Side-chain choices in a minibinder for a Ruegeria NYN domain protein

The target is an RNase NYN domain-containing protein from Ruegeria.

Target sequence: MASAILFVRAWFRWRRANTWIIVDGSNVMHWKEGTPDLGTLKKVLETLKQAGFKPGVMFDANVGYKVEGHYMNDRTLSRALGLRAKQVMVAPKGTPADPLILQAARDSKARIVTNDRFRDWVDEFPDVLNADRLVKGGFRKDQLWFSL

Starting binder sequence: DDNDPTVEGFFARLEHVQRAAEEFRRRFLRKFERRHGDGSTPEGRRKRRAFDRKFERASRDLFYSFRRIHRGPRLSREEIRAFALDHLEEAYAQ

This is the structural model for those sequences.
């Protein structure tokens, strides 16, 4: 009962028509049982869209290898996730996704959905990594929850 | 458009850098193959792996450089391409 009330309050606070939100795809795809899964990510994306957000998803280059055993580009991933190709970015091979996620958040002023704290990047992105830019979440008994 | 401060705009600008980097990679790989063959020998494979690692590092540095100058005037698609190609050509001249 208390968790459902807090979830409803979180839902209404997040409700901003056509507001961009950044999703750390490589992190969020592990939210259910630690298993890399695009279905898990798709459920998170659908919930964000129902809340009125426009999600942009960033992946590192190894996402395809983790979920299907081969490289996957932004077009293949966007089709699998029900997004337009311009809503998905795969970081170049060997390039960390974290600073690209943080730069995108800085430029767009969007929040970031992730459980990563980005500790290695605090000195470069203190303005982004102050409170209230990162949105944590996960699954509890198949129920998606987000932190405030 | 591509200089829109939205998440989509930022992703589009990064895509332009990626395309320029891949264009450079293809051009240099053709030059490499004319000089060293298609990598069918053990020596050819070693040289190809070294080429790939150098490209990967140069590309990473390019993305960091582009990210750091992003706060200046918004660059057109053609300016982004020129920036990326100049960066990679300079890296390979070293």
């Amino acid at each position: 009962m208390a968790s459902a009330i807090l979830f409803v309050r979180a839902w209404f606070r997040w409700r901003r028509a056509n507001t961009w939100i950044i999703v750390d795809g490589s992190n969020v795809m592990h939210w259910k049982e630690g298993t890399p899964d695009l279905g898990t990510l798709k459920k998170v994306l659908e919930t964000l869209k129902q809340a009125g957000f426009k999600p942009g998803v960033m992946f590192d280059a190894n996402v395809g290898y983790k979920v299907e055993g081969h490289y996957m580009n932004d077009r293949t991933l966007s089709r699998a996730l029900g997004l337009r190709a311009k809503q998905v970015m795969v970081a170049p091979k060997g390039t960390p996704a974290d600073p690209l996620i943080l730069q995108a958040a800085r430029d767009s002023k969007a929040r970031i959905v992730t459980n990563d704290r980005f500790r290695d990047w605090v000195d470069e992105f203190p303005d982004v990594l102050n409170a209230d830019r990162l949105v944590k979440g996960g699954f509890r008994k198949d129920q998606l929850w987000f932190s405030l | 458009d591509d200089n829109d401060p939205t998440v989509e705009g930022f992703f589009a600008r990064l895509e332009h850098v990626q395309r320029a980097a891949e264009e450079f990679r293809r051009r240099f790989l053709r030059k490499f193959e004319r000089r060293h063959g298609d990598g069918s020998t053990p020596e050819g494979r070693r040289k190809r792996r070294a080429f790939d690692r150098k490209f990967e590092r140069a590309s990473r540095d390019l993305f960091y450089s582009f990210r750091r100058i992003h706060r200046g005037p918004r660059l057109s698609r053609e300016e982004i391409r020129a920036f990326a190609l100049d960066h990679l050509e300079e890296a390979y001249a070293q």

All structures and binding changes here are computed, not measured, and come from a structure prediction model's assessment of each variant's interface.

Step 1. What does V to I at position 7, in the binder's first helix, do?

Prediction: The variant is a poorer predicted binder than the start. V7 rests against the target's W20 and I22, and isoleucine touches the same residues, so the contacts do not explain the loss. Its extra carbon may fit this hydrophobic patch less well. V7 stays.

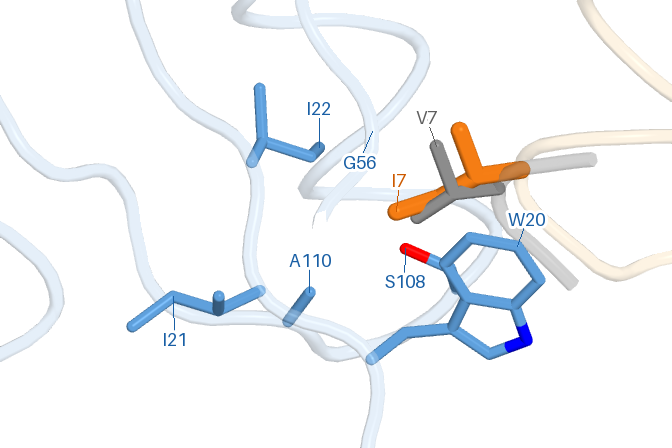
V to I at binder position 7, with the old side chain in gray, the new one in orange, and target residues including W20 and I22 in blue. These views use one predicted model apiece and draw its polar contacts as dashes; the text follows the consensus of the predictions, so the two can differ.

Step 2. What about V to L at position 7?

Prediction: The predicted loss is large, and V7 stays. The binder can no longer be placed reliably, leaving no new contacts to compare with valine's packing against target W20 and I22. Leucine and isoleucine are the same size, which suggests that shape matters here.

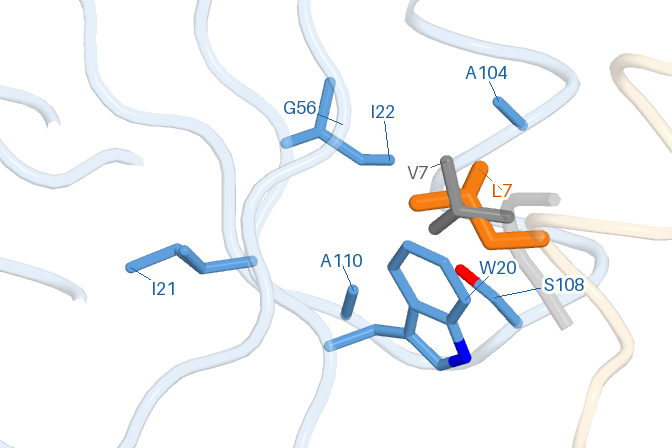
V to L at binder position 7, near target W20, I22 and A104.

Step 3. How does the binder fare with E to D at position 8, in the first helix, plus F to W at position 63, in the second?

Prediction: It comes out far behind the start, and neither substitution is kept. E8 had formed a salt bridge with target R84 and touched W20 and K86, while F63 lay against target P92. With a shorter acid and a larger ring, the binder's placement is uncertain, and this step alone cannot separate their effects.

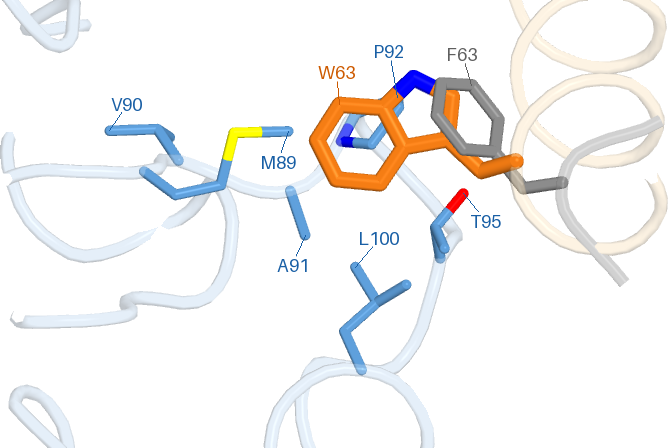
F to W at binder position 63, near target P92, T95 and L100.

Step 4. What follows from F to M at position 10 together with Q to F at position 18, both in the first helix?

Prediction: This is a much poorer predicted binder than the start and is set aside. F10 had touched target Q103 and A104, while Q18 met target P92 and hydrogen-bonded to the backbone of V90. Phenylalanine cannot make that bond, but no dependable complex emerges, and either substitution could be responsible.

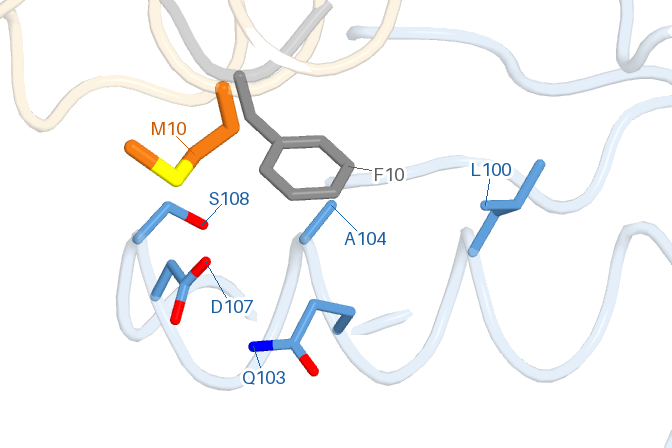
F to M at binder position 10, near target Q103, A104 and D107.

Step 5. What does E to D at position 8 do on its own?

Prediction: It brings a large predicted loss, so E8 stays. The binder has no settled position on the target. Aspartate keeps the charge but is a carbon shorter, perhaps too short to reach target R84 while lying against W20 and K86. This substitution could account for step 3, leaving the effect of the binder's W63 unknown.

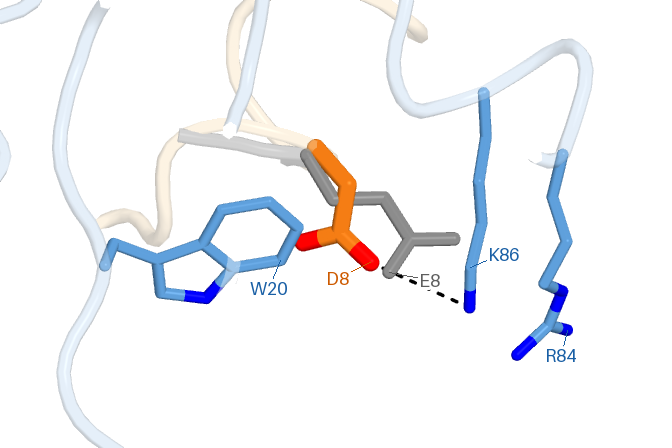
E to D at binder position 8, near target W20, R84 and K86.

Step 6. How does F to L at position 11, in the first helix, compare with the start?

Prediction: The variant falls far behind in the prediction and is dropped. F11 lies across target strand residues G56, V57, M58, V88 and M89, along with Q87. Leucine gives no trustworthy arrangement. Although hydrophobic, it probably cannot cover this surface as a broad, flat ring does.

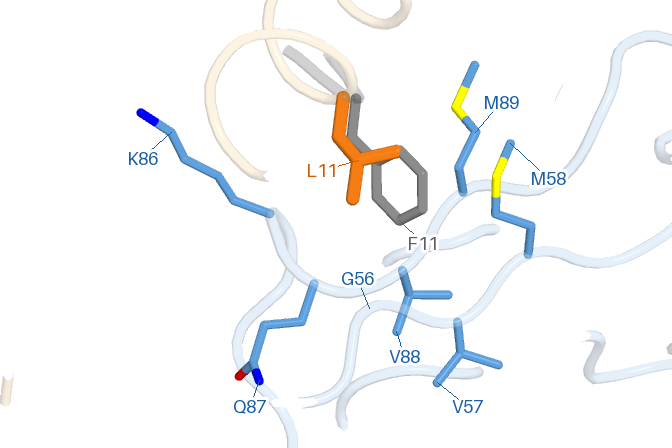
F to L at binder position 11, near target G56 to M58 and Q87 to M89.

Step 7. And F to K at position 11?

Prediction: Lysine makes a much poorer predicted binder, and F11 stays. The ring's contacts with the target strands give way to an uncertain placement. A likely reason is that a slim, flexible chain replaces the ring and brings a charge that is costly to bury.

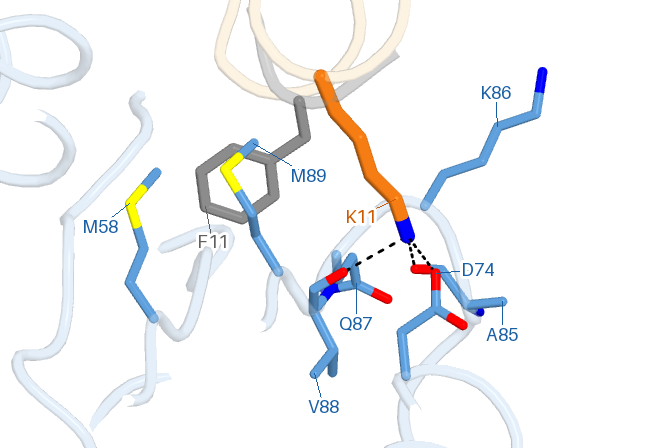
F to K at binder position 11, near target M58, D74 and M89.

Step 8. What is the effect of F to N at position 10?

Prediction: The result is a large predicted loss, and the substitution is discarded. The modelled complex is too uncertain to show what replaces the ring's contacts with target Q103 and A104. Asparagine is polar and tends to destabilize helices, and either property might count against it here.

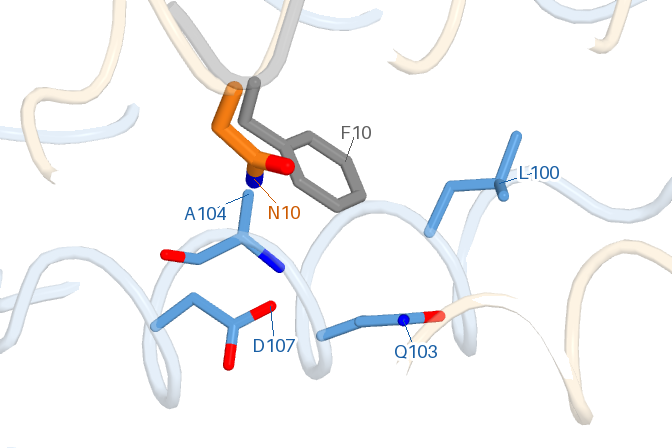
F to N at binder position 10, near target L100, Q103, A104 and D107.

Step 9. What happens with E to F at position 8?

Prediction: The design comes out far behind the start, so E8 remains. No reliable docking is found. A ring might in principle lie against target W20, but it cannot form a salt bridge with R84. Taken with aspartate, this suggests that the position needs both charge and reach.

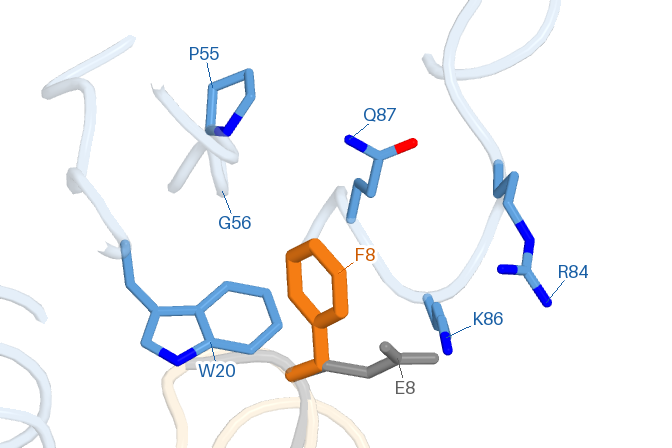
E to F at binder position 8, near target W20, R84 and K86.

Step 10. What comes of F to V at position 11 with S to A at position 59, in the second helix?

Prediction: The pair produces a large predicted loss, and the start is still the best design so far. The variant's contacts cannot be read with confidence. S59 had no stable target contact, whereas F11 spanned the target strands, so losing the ring is the likelier cause, though it is not isolated here.

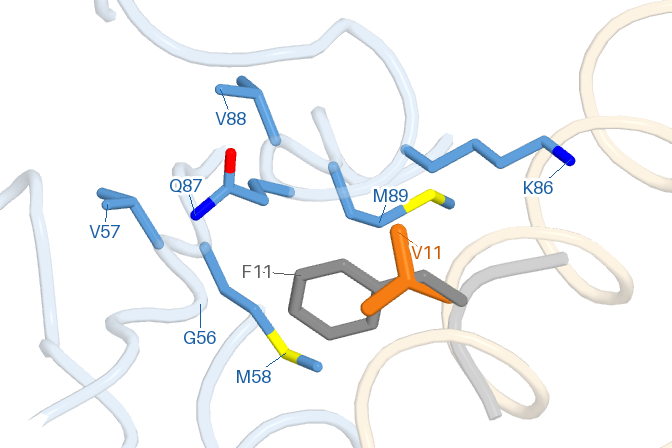
F to V at binder position 11, near target V57, M58, V88 and M89.

Step 11. What does E to K at position 15, in the first helix, do?

Prediction: It makes a much better predicted binder, and K15 is carried forward. E15 had placed a negative charge near the target's acidic D74. Lysine forms a salt bridge with D74, lies against target M89 and hydrogen-bonds to the backbone of target A85 and V88. Turning repulsion into attraction probably explains much of the gain. The binder's second helix also adds contacts, R60 with target P96 and F63 with target T95.

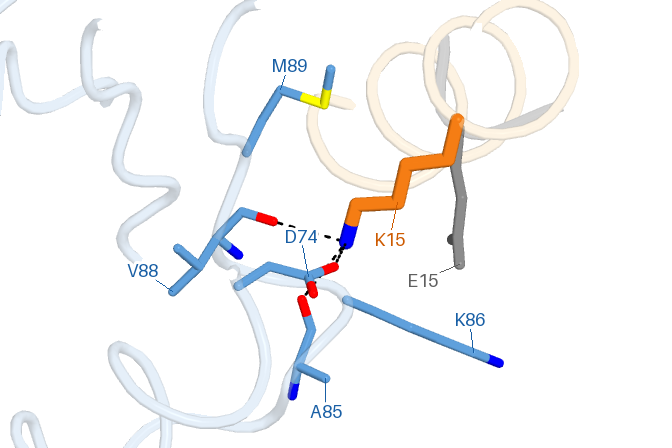
E to K at binder position 15, near target D74, A85, V88 and M89.

Step 12. How does the K15 design respond to F to R at position 28, in the first helix, plus S to T at position 59?

Prediction: It comes out ahead, and both substitutions join the best design so far. S59 only grazed target P92 and T95, whereas T59 settles against P92, plausibly through its added methyl group. Binder F63 also reaches target L100. Position 28 has no stable target contact before or after, but it could act indirectly, so the gain belongs to the pair.

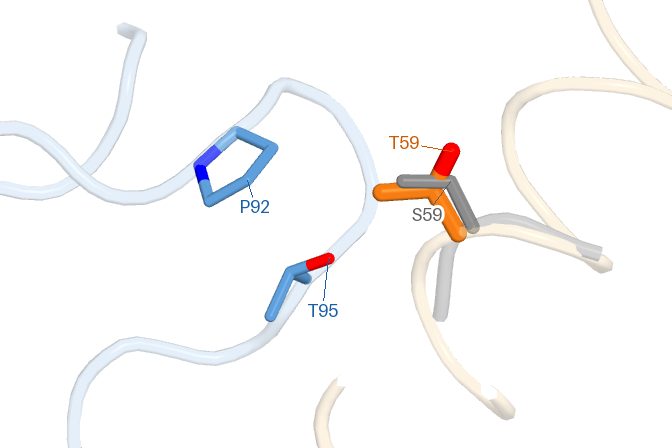
S to T at binder position 59, near target P92 and T95.

Step 13. What about L to S at position 14, in the first helix?

Prediction: Predicted binding is essentially unchanged, and L14 stays. Leucine touches target M89 and L100, while the small, polar serine keeps only M89. Binder F10 now meets target L100, which may compensate.

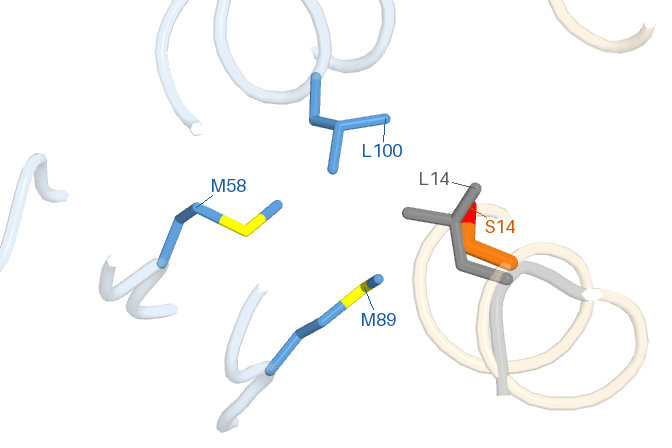
L to S at binder position 14, near target M58, M89 and L100.

Step 14. How does F to A at position 10 compare with the best design so far?

Prediction: There is a predicted gain, and A10 is carried forward. The ring touched target Q103 and A104, while alanine touches A104 and D107. Binder F11 now reaches target A104, binder R13 forms a salt bridge with target D107, and binder F66 meets target Q103. A small, nonpolar, helix-favoring residue may let its neighbors settle against this target helix. Asparagine's loss suggests that shrinking the side chain is not enough, though it was tried on an earlier design.

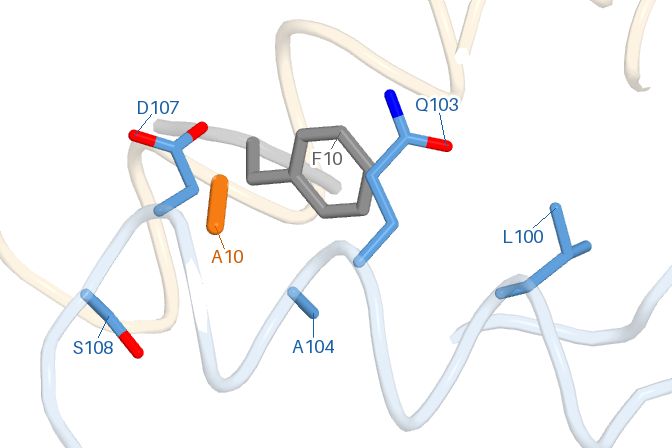
F to A at binder position 10, near target Q103, A104 and D107.

Step 15. What follows from R to L at position 67, in the second helix?

Prediction: The variant is about level with the best design so far, and R67 stays. Leucine keeps arginine's contacts with target P99 and Q103 but loses F125 and the salt bridge with E124. Binder Y64 picks up target P96 and W121, and binder H70 gains a backbone hydrogen bond with target Q103, while binder R60 and F66 lose their contacts. These changes may roughly cancel.

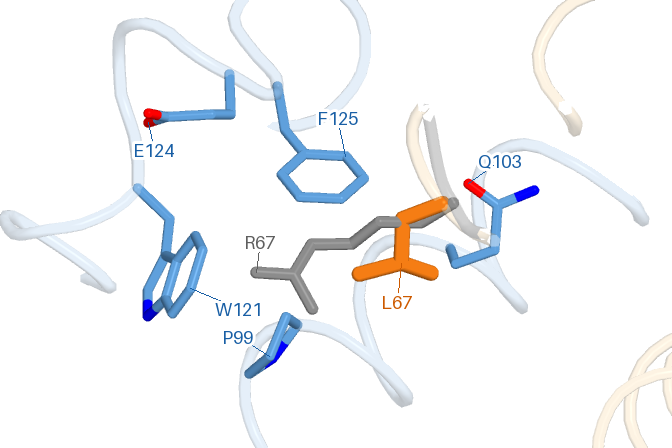
R to L at binder position 67, near target P99, Q103, E124 and F125.

Step 16. What happens with V to W at position 7 and Q to V at position 18?

Prediction: The result is a poorer predicted binder, and neither substitution is kept. Tryptophan retains target W20 and I22, adds I21, K54, P55, G56 and Q87, and hydrogen-bonds to the backbone of I21 and K54. Binder V18 still touches target P92 but lacks glutamine's bond to V90. Binder A10 and R13 also lose target D107, and binder F66 loses target Q103. Added contacts at one spot may not repay losses elsewhere, though neither substitution can be blamed alone.

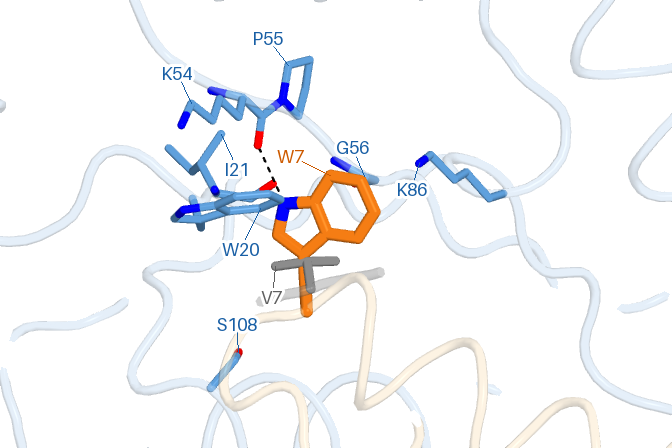
V to W at binder position 7, near target W20, I21, K54 and P55.

Step 17. What is the effect of F to Y at position 66, in the second helix?

Prediction: It makes no appreciable difference to predicted binding, so F66 remains. Either ring rests against target Q103, suggesting that the hydroxyl is tolerated. Binder H70 gains a hydrogen bond to target Q103 and a contact with D107, without evident benefit.

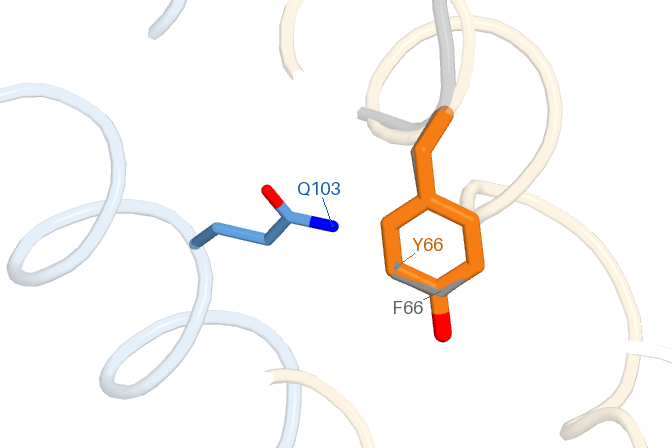
F to Y at binder position 66, near target Q103.

Step 18. How does the binder fare with T to S at position 6 and H to E at position 70, both in loops?

Prediction: The two designs come out about even, and neither substitution is kept. Serine touches target W20 just as threonine does. H70 only brushed target Q103 and D107, and E70 has no lasting contact. Binder A10 and R13 lose target D107, and binder F66 loses target Q103, so these contacts may not fully explain steps 14 and 16.

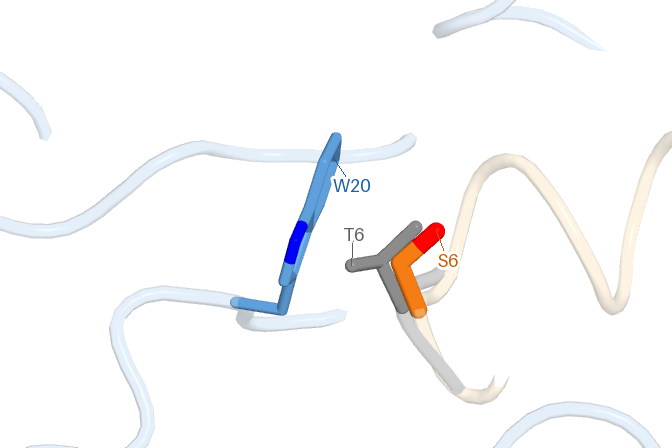
T to S at binder position 6, near target W20.

The best design overall carries F to A at position 10, E to K at position 15, F to R at position 28 and S to T at position 59. It is a much better predicted binder than the start, with a confidently modelled interface.

Final binder sequence: DDNDPTVEGAFARLKHVQRAAEEFRRRRLRKFERRHGDGSTPEGRRKRRAFDRKFERATRDLFYSFRRIHRGPRLSREEIRAFALDHLEEAYAQ

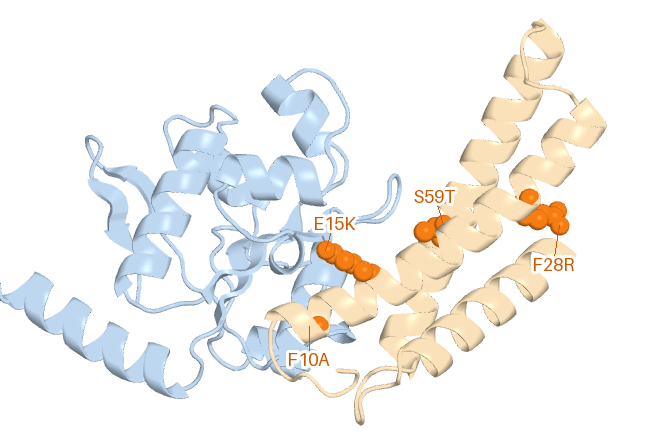
The whole final complex, with the target in pale blue, the binder in pale orange and the side chains that differ from the start as orange spheres.

The predictions favor a binder anchored by its first helix: a compact valine at position 7 against target W20 and I22, a glutamate at 8 that reaches target R84, and a phenylalanine at 11 across the target strands around M58 and M89. They strongly favor lysine over glutamate at 15, opposite target D74, and prefer alanine at 10, against target A104. Binder Q18 bonds to the backbone of target V90, but is never varied alone.

The second helix adds packing, with T59 and F63 against target P92 and with F66 and R67 against target Q103. The evidence for T59 comes only together with R28. Binder positions 6, 14, 66, 67 and 70 tolerate the alternatives tried. The predictions argue against larger side chains at 7, a shorter or uncharged one at 8, asparagine at 10, removing the ring at 11 and placing a negative charge beside target D74.